Shaping a nanobody against a DUF2007 domain

The surface this nanobody covers belongs to a small DUF2007 domain-containing protein from Bacteroidota. It takes in an early strand, the loop and helix that follow it, and the helix at the end of the chain.

Target sequence: MNADLVHVYSAGKTYLAELIRQMLADHEIPSFIVNKQDSVYMFGDIELFVHRDHVIRAKKLIREFEEH

Starting nanobody (VHH) sequence: QVQLVESGGGLVQPGGSLRLSCAASGFTFSRSVMNWVRQPPGKGLEWVSAITGRGGPTYYADSVEGRFTIIRDNDKKMVYLQMTSLKTEDTAVYYCARVIFNRGSETLTGDDPEGQGTQVTVSS

Computed backbone of the complex, before any changes:
């Protein structure tokens, strides 16, 4: 696991994670999706990570996106 | 109560165009982020495009950017997907869906697609 990558958001479905990733990319913030659905109980989140230099901007953009 | 009804699919040749429609009811449409998602044969759901409720930004998957345009009409509670330059890999059942946020948990959840979808088949 890359120590420079920081979790910024979770999604319940893969396609929703892809939406947030594209929104961040449109603002010049690369992000990475990690699927943690490896439990036999069919439990898990899809996690988004960004480089530590982008964390504050990414979280602000996500919060603003949620307010729409 | 919530209803999303997709239409406008069909059989087209590569390079062709289609416009998909989604009629919405049972929720506050103008405040909802709306998506198009698709399910190619034998695969899971793939995100295509989204549009915010205030007529703000639109977003596109890399695979469709420049070819597809998402449009909304809040008065008619409609979402559209204008598709051009269609490719065989665009073959799928297309669904519209709303985004549901779980505030306070840093988690995004959405409804599964609720409609029957509309089939788009791109074939020579």
């Amino acid at each position: 696991m890359n120590a420079d990558l920081v979790h910024v958001y979770s999604a319940g479905k893969t396609y929703l994670a892809e939406l947030i990733r594209q929104m961040l990319a449109d603002h010049e913030i690369p992000s990475f999706i990690v699927n943690k659905q490896d439990s036999v109980y069919m439990f898990g989140d899809i996690e988004l990570f960004v480089h530590r230099d982008h964390v504050i901007r990414a979280k602000k953009l996500i919060r603003e996106f949620e307010e729409h | 109560q919530v209803q999303l009804v997709e239409s406008g699919g069909g059989l087209v040749q590569p390079g062709g165009s289609l416009r998909l429609s989604c009629a919405a009811s049972g929720f506050t449409f103008s405040r909802s982020v709306m998506n198009w998602v698709r399910q190619p044969p034998g695969k899971g759901l793939e995100w295509v495009s989204a549009i915010t409720g205030r007529g703000g930004p639109t977003y596109y998957a890399d695979s469709v950017e420049g070819r597809f345009t998402i449009i909304r009409d809040n008065d008619k509670k409609m979402v559209y997907l204008q598709m051009t330059s269609l490719k065989t890999e665009d073959t799928a059942v297309y669904y519209c869906a709303r985004v549901i946020f779980n505030r306070g948990s840093e988690t995004l959840t959405g409804d599964d697609p609720e409609g029957q979808g509309t089939q788009v088949t791109v074939s020579s």

All structures and binding outcomes here are computational estimates, and none has been measured. Numbering runs sequentially along each chain and follows no antibody scheme. Every replacement is in the binder, and each variant is built on and compared with the current lead, initially the starting design.

What does Arg31Ser/Phe101Lys/Leu108Ile do to a starting design whose contacts cannot be reliably assigned? The variant is a poorer predicted binder and is set aside. It has no dependable placement either, so contacts cannot explain the difference.

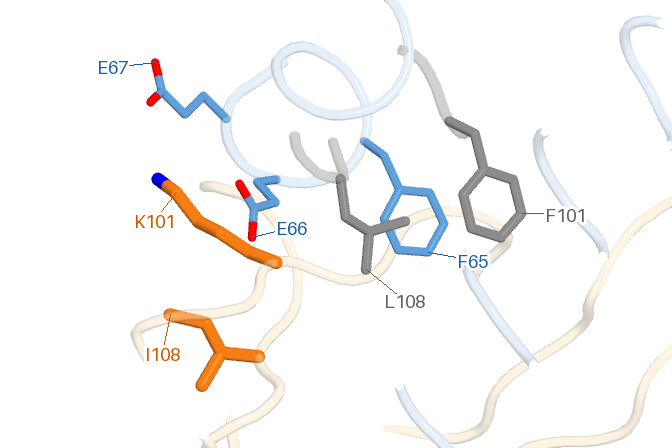
Leu108Ile and Phe101Lys are overlaid near target Phe65, Glu66 and Glu67, with old side chains gray, new ones orange and target residues blue. Here and below, any dashes link polar atoms that lie close in one sampled model; the text follows the consensus of the predictions, so the two can differ.

What follows from Gly53Arg, at a glycine with no established contacts? The predicted gain is large, and this becomes the current lead. The binder now takes a defined position, with Arg53 hydrogen bonding to the backbone of target Glu66 and resting against target His68. Helix ends expose carbonyl oxygens, so a long, positive hydrogen-bond donor plausibly anchors the binder here.

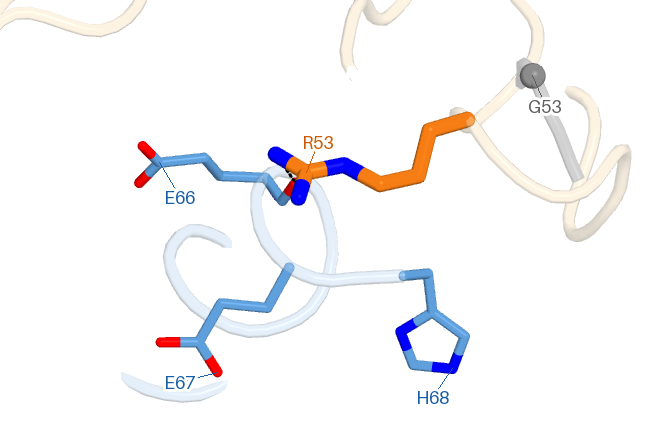
Gly53Arg is shown with target Glu66, Glu67 and His68.

How does Phe101Arg/Arg103Lys/Glu106Met fare? Phe101 lies against target Phe65 and Glu66, and Arg103 forms salt bridges with target Glu66 and Glu67. Glu106 meets target Tyr9, Ser10 and Lys59. The result is a large predicted loss, with no reliable placement. Putting a charge into an aromatic contact may hurt, but no single replacement can be blamed.

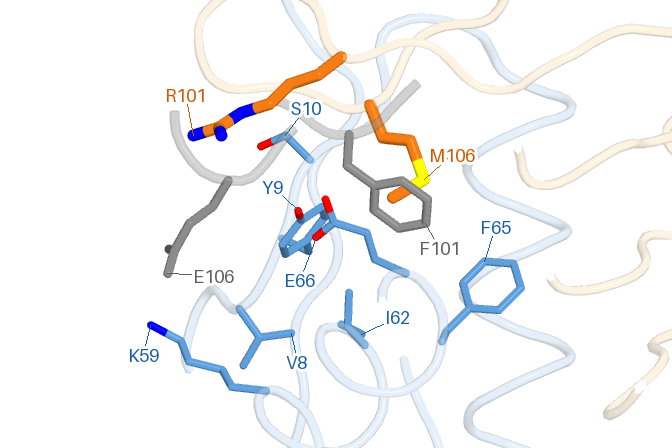
Glu106Met and Phe101Arg are overlaid near target Tyr9, Lys59, Phe65 and Glu66.

What about Thr52Gln/Phe101Leu/Leu108Ile? Thr52 and Phe101 both touch target Phe65. Leu108 sits among target Tyr9, Leu16 and Ile20, while its backbone pairs with target Ser10 and Gly12. This is a far poorer predicted binder, and its position becomes uncertain. A changed fit around Phe65 is one possible cause, though the replacements are not separated.

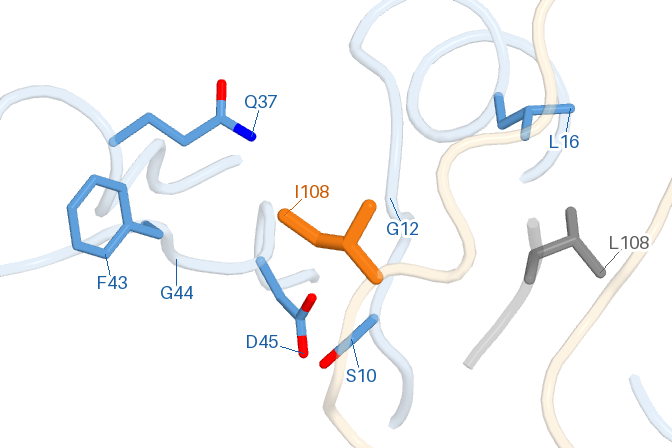
Leu108Ile is overlaid near target Ser10, Gly12 and Leu16.

What comes of Arg54Ser/Gly56Ala/Arg103Thr? Arg54 shares a backbone hydrogen bond with target His68, which Gly56 grazes, and Arg103 pairs with target Glu66 and Glu67. Predicted binding falls sharply, leaving no trustworthy arrangement. Threonine cannot keep those salt bridges, and losing glycine may also restrict the loop beside His68.

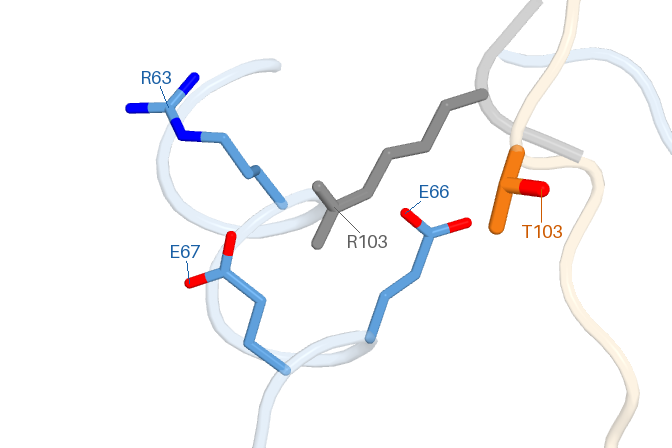
Arg103Thr appears with target Arg63, Glu66 and Glu67.

How does the binder respond to Arg53Ala/Leu108Ile/Thr109Ser? Arg53 holds the target's chain end, Leu108 occupies the hydrophobic patch by target Tyr9, and Thr109 brushes target Gly12 and Leu16. A large predicted loss follows, and the binder cannot be placed with confidence. Removing the arginine is a reasonable suspect, although it does not change alone.

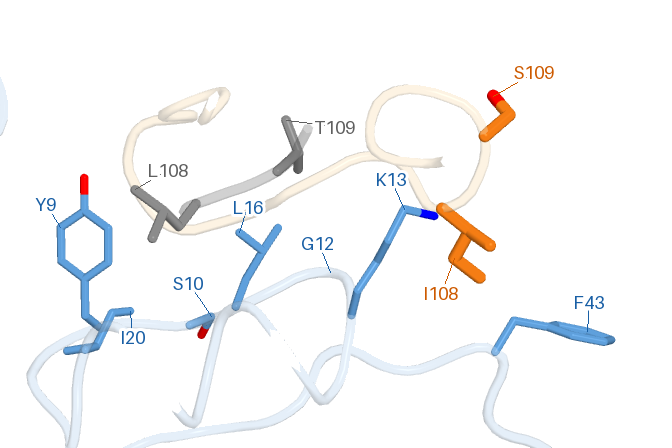
Leu108Ile and Thr109Ser are overlaid near target Tyr9, Gly12, Leu16 and Ile20.

What happens with Arg53Lys/Arg54Pro/Tyr59Val? Both arginines contact target His68, while Tyr59 leans on target Met23, His27 and Phe65. The variant is a much poorer predicted binder, with no settled position. Each change could contribute: lysine lacks arginine's broad hydrogen-bonding tip, proline constrains the backbone, and valine lacks tyrosine's reach.

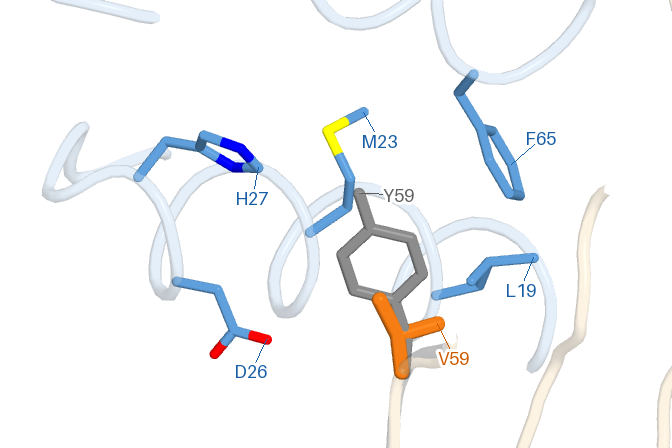
Tyr59Val is overlaid near target Met23, His27 and Phe65.

What does the charge reversal Glu106Arg do? Glu106 touches target Tyr9, pairs backbones with target Ser10 and forms a salt bridge with target Lys59. It brings a predicted loss. Arg106 keeps Tyr9 and reaches target Glu66, but loses the Ser10 bond and approaches the positive target Arg63. Binder Arg103 gives up its own bridge to Glu66, and binder Val33 and Thr52 leave target Phe65, suggesting that the new pairing costs more than it adds.

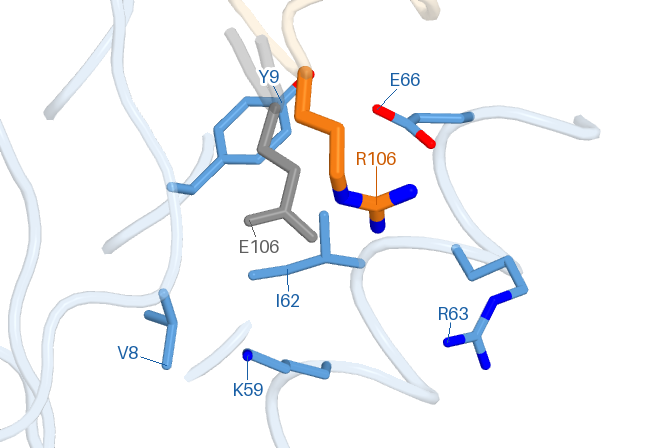
Glu106Arg is shown with target Tyr9, Lys59, Arg63 and Glu66.

What is the effect of Thr109Pro, at a threonine in only light contact with target Gly12 and Leu16? The predicted loss is large, and the binder no longer has a clear position. Such faint contacts hardly account for it. More likely, proline's rigid ring disturbs the backbone of neighboring binder Leu108, which hydrogen bonds to target Ser10 and Gly12.

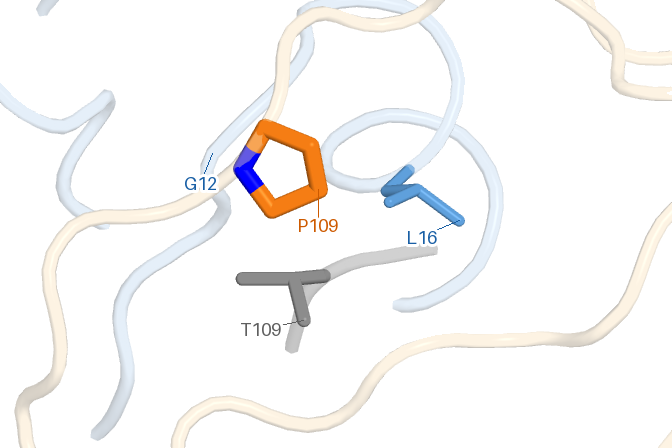
Thr109Pro is overlaid near target Gly12 and Leu16.

Where does Ile100Tyr/Leu108Ile/Thr109Tyr take the design? Ile100 has no persistent target contact, Leu108 sits on target Tyr9, Leu16 and Ile20, and Thr109 skims target Gly12 and Leu16. This is a better predicted binder, and all three replacements enter the current lead. Ile108 preserves leucine's contacts, including the backbone bonds, and adds target Ala11. Tyr100 finds no steady partner, and Tyr109 only grazes Leu16. Binder Phe101 gains target Tyr9 as binder Val99 loses target Leu19. A closer fit along the strand may be responsible, but the credit belongs to the set.

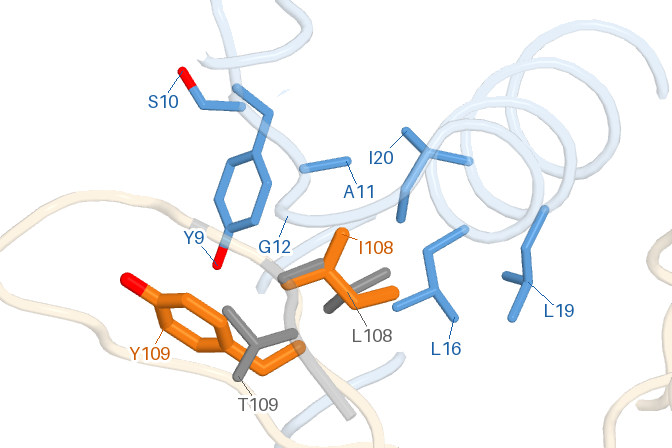
Leu108Ile and Thr109Tyr are shown with target Tyr9, Ala11, Leu16 and Ile20.

How does Tyr59Trp turn out? In the current lead, Tyr59 lies against target Met23, Asp26, His27 and Phe65. The variant is a far poorer predicted binder and has no dependable placement. Tryptophan remains aromatic, but its double ring may be too bulky for a space that tyrosine already fills, and it lacks tyrosine's hydroxyl.

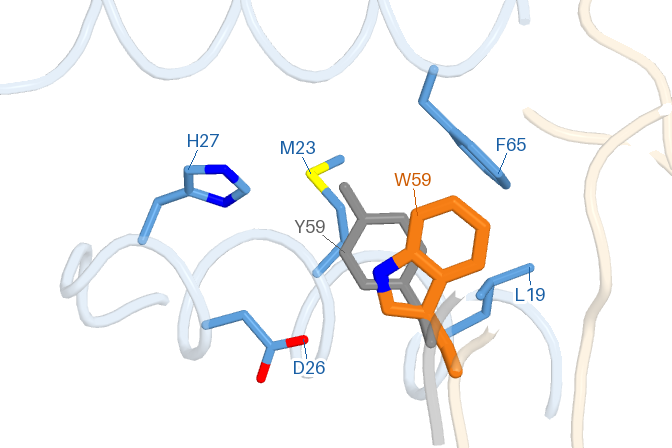
Tyr59Trp appears with target Leu19, Met23, Asp26, His27 and Phe65.

What results from Arg53Ala/Ile108Tyr/Asp112Gly? Arg53 bonds to the backbone of target Glu66 and Glu67, Ile108 fills the patch around target Leu16 and Ile20, and Asp112 forms a salt bridge with target Lys13. There is a large predicted loss, and the arrangement becomes uncertain. The variant removes polar links at two sites and may crowd a third with tyrosine, so the cost cannot be divided among them.

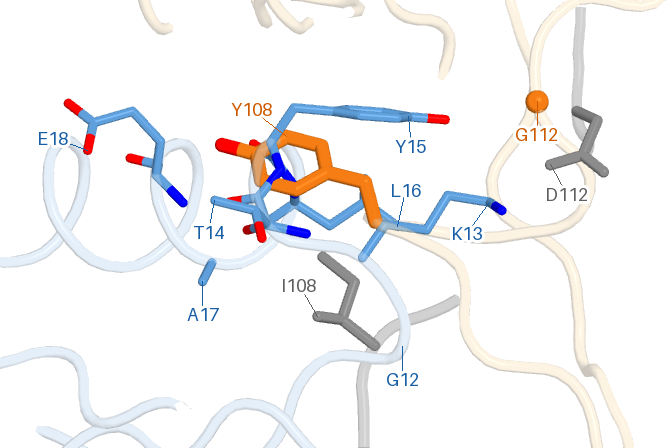
Ile108Tyr and Asp112Gly are overlaid near target Gly12, Lys13, Tyr15 and Leu16.

What does Arg53Gln do on its own? The arginine rests on target His68 and donates hydrogen bonds to the backbone of target Glu66 and Glu67. The variant is a much poorer predicted binder, without a reliable position. Glutamine can also donate hydrogen bonds, but it is shorter and neutral, which suggests that reach or positive charge matters at this acidic chain end.

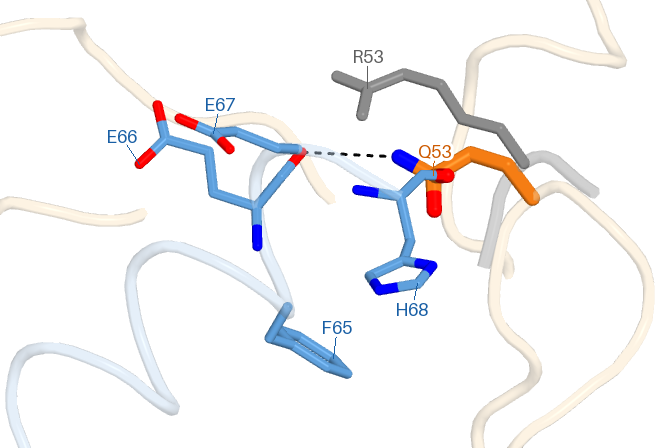
Arg53Gln is shown with target Phe65, Glu66, Glu67 and His68.

And what of Arg53Ala alone, starting from those same contacts? This too is a large predicted loss, with no well-defined complex. An alanine side chain cannot form hydrogen bonds. With nothing else changed, the result supports the idea that the current lead depends on the arginine side chain to settle into place.

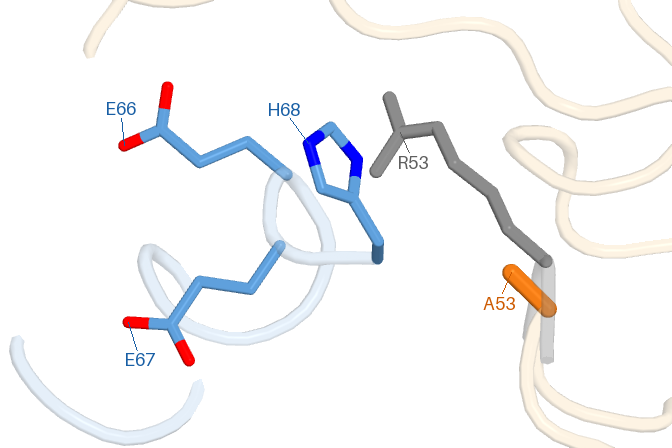
Arg53Ala appears beside target Glu66, Glu67 and His68.

How does Thr52Leu fare, at a threonine that touches target Phe65? Predicted binding is essentially unchanged, and the current lead keeps threonine. Leu52 holds Phe65 and adds target His68, binder Arg53 gains a backbone bond to His68, and binder Tyr59 and Ile108 reach target Leu19. Meanwhile binder Val33 leaves Phe65, Tyr59 leaves target His27, and binder Asp62 loses a hydrogen bond to target Gln22. These exchanges appear to cancel.

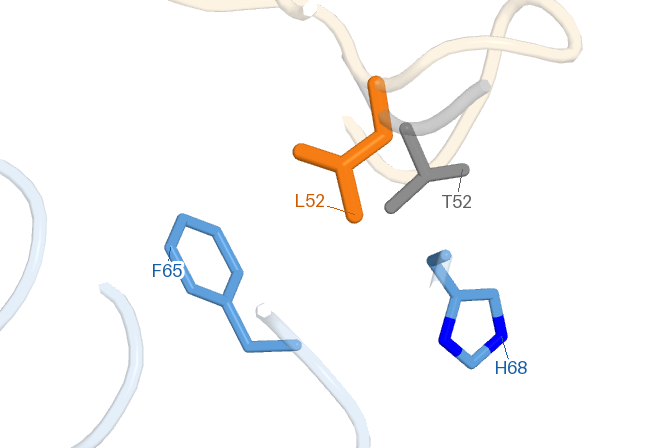
Thr52Leu is shown with target Phe65 and His68.

What does Glu106Arg do now that the current lead carries Tyr100, Ile108 and Tyr109? Glu106 still touches target Tyr9, pairs backbones with target Ser10 and bridges to target Lys59. This time there is a predicted gain, and the replacement is carried forward. Arg106 keeps both Tyr9 and the Ser10 bond, though it sits near the like charge of Lys59. Binder Arg53 adds a backbone bond with target His68, while binder Val33 leaves target Phe65 and binder Tyr59 leaves target Asp26 and His27. The altered loop may let arginine fit without breaking the strand pairing, which could explain why one replacement has opposite outcomes in two backgrounds.

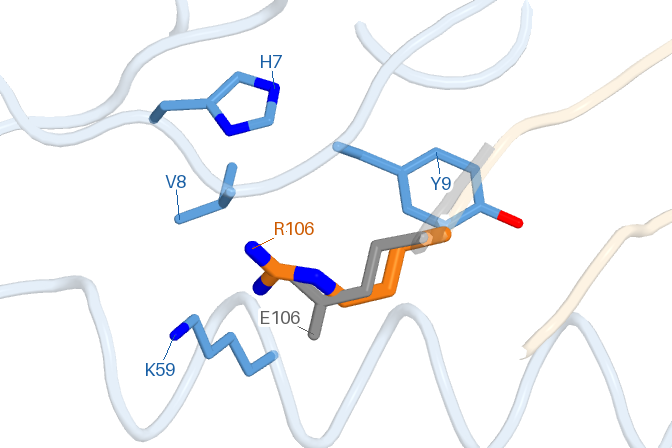
Glu106Arg appears with target Val8, Tyr9 and Lys59.

How does Arg53Ala fare with Arg106 in place? Arg53 now bonds to the backbone of target Glu66 and His68 and also lies against His68. The variant is a poorer predicted binder, so arginine stays, but the drop is smaller than before. Ala53 retains only the bond between its own backbone and that of His68, and binder Val33 regains target Phe65. The rest of the interface now seems able to hold the binder in position, although the arginine still contributes.

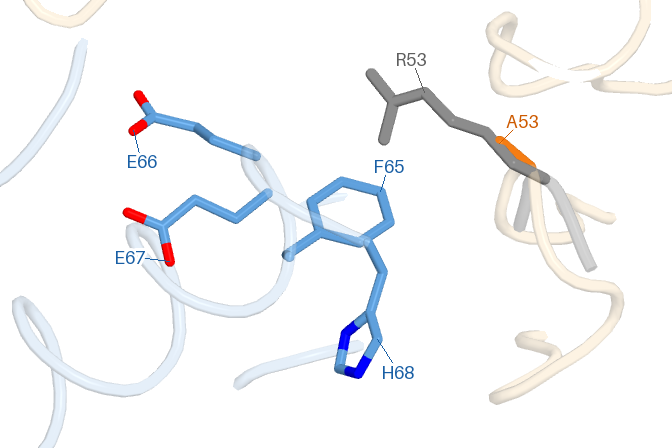
Arg53Ala is shown with target Phe65, Glu66, Glu67 and His68.

What comes of Arg31Asp/Gly56Arg/Ser105Arg, at positions with no lasting target contact? The variant is a better predicted binder and becomes the current lead. None of the new side chains finds a steady partner either, so contacts do not explain the gain. A shift in loop shape or overall charge is possible, but no replacement can be singled out.

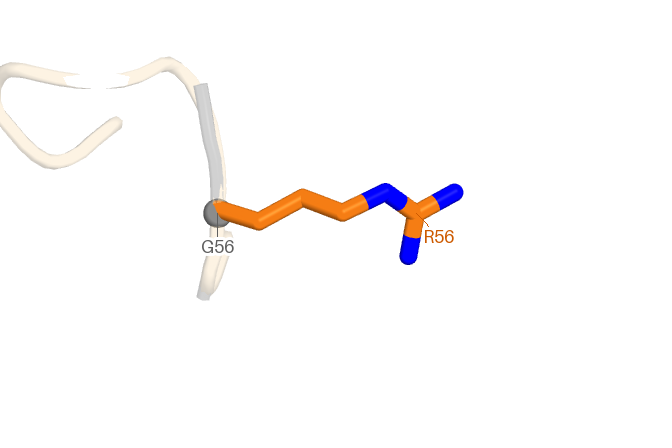
Gly56Arg is shown with no target residue near enough to draw.

This last variant is the best overall and a far better predicted binder than the start. It carries Arg31Asp/Gly53Arg/Gly56Arg/Ile100Tyr/Ser105Arg/Glu106Arg/Leu108Ile/Thr109Tyr, and its interface is modelled with confidence.

Final sequence: QVQLVESGGGLVQPGGSLRLSCAASGFTFSDSVMNWVRQPPGKGLEWVSAITRRGRPTYYADSVEGRFTIIRDNDKKMVYLQMTSLKTEDTAVYYCARVYFNRGRRTIYGDDPEGQGTQVTVSS

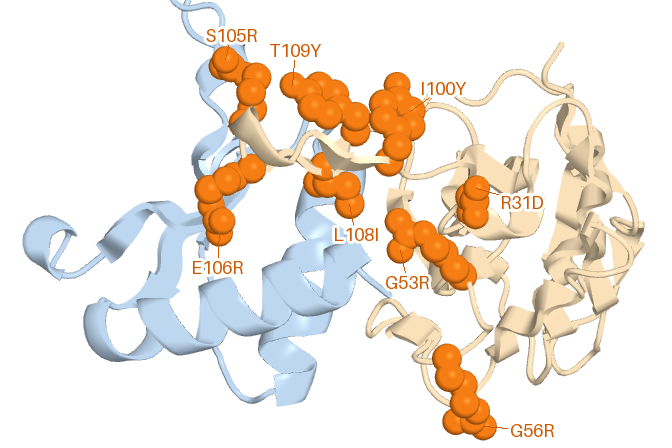
The whole final complex shows the target in pale blue and the binder in pale orange, with side chains that differ from the start as orange spheres.

What, then, does this target want from a binder? At the target's chain end, the predictions favor arginine at binder position 53, bonding to the backbone of target Glu66 and His68. Nearby, the favored design surrounds target Phe65 with aromatic Tyr59 and Phe101 and with Thr52, where leucine serves about equally well. It also keeps Arg103 against target Glu66, though positions 101 and 103 are only ever changed alongside others.

Along the target's strand, the predictions favor backbone pairing from binder positions 106 and 108, with a branched aliphatic side chain at 108 on target Tyr9, Leu16 and Ile20. Arginine at 106 is favored only in the background where its bond to target Ser10 survives. On the following helix, binder Val37, Leu45, Trp47 and Ala50 give target Tyr15 and Leu19 a hydrophobic cover, while binder Asp112 pairs with target Lys13 in the adjoining loop; none of these is tested alone.

The predictions argue against short or neutral side chains at binder position 53, tryptophan at 59 and proline at 109. They also suggest avoiding any new charge pair that comes at the cost of the backbone hydrogen bonds along the strand.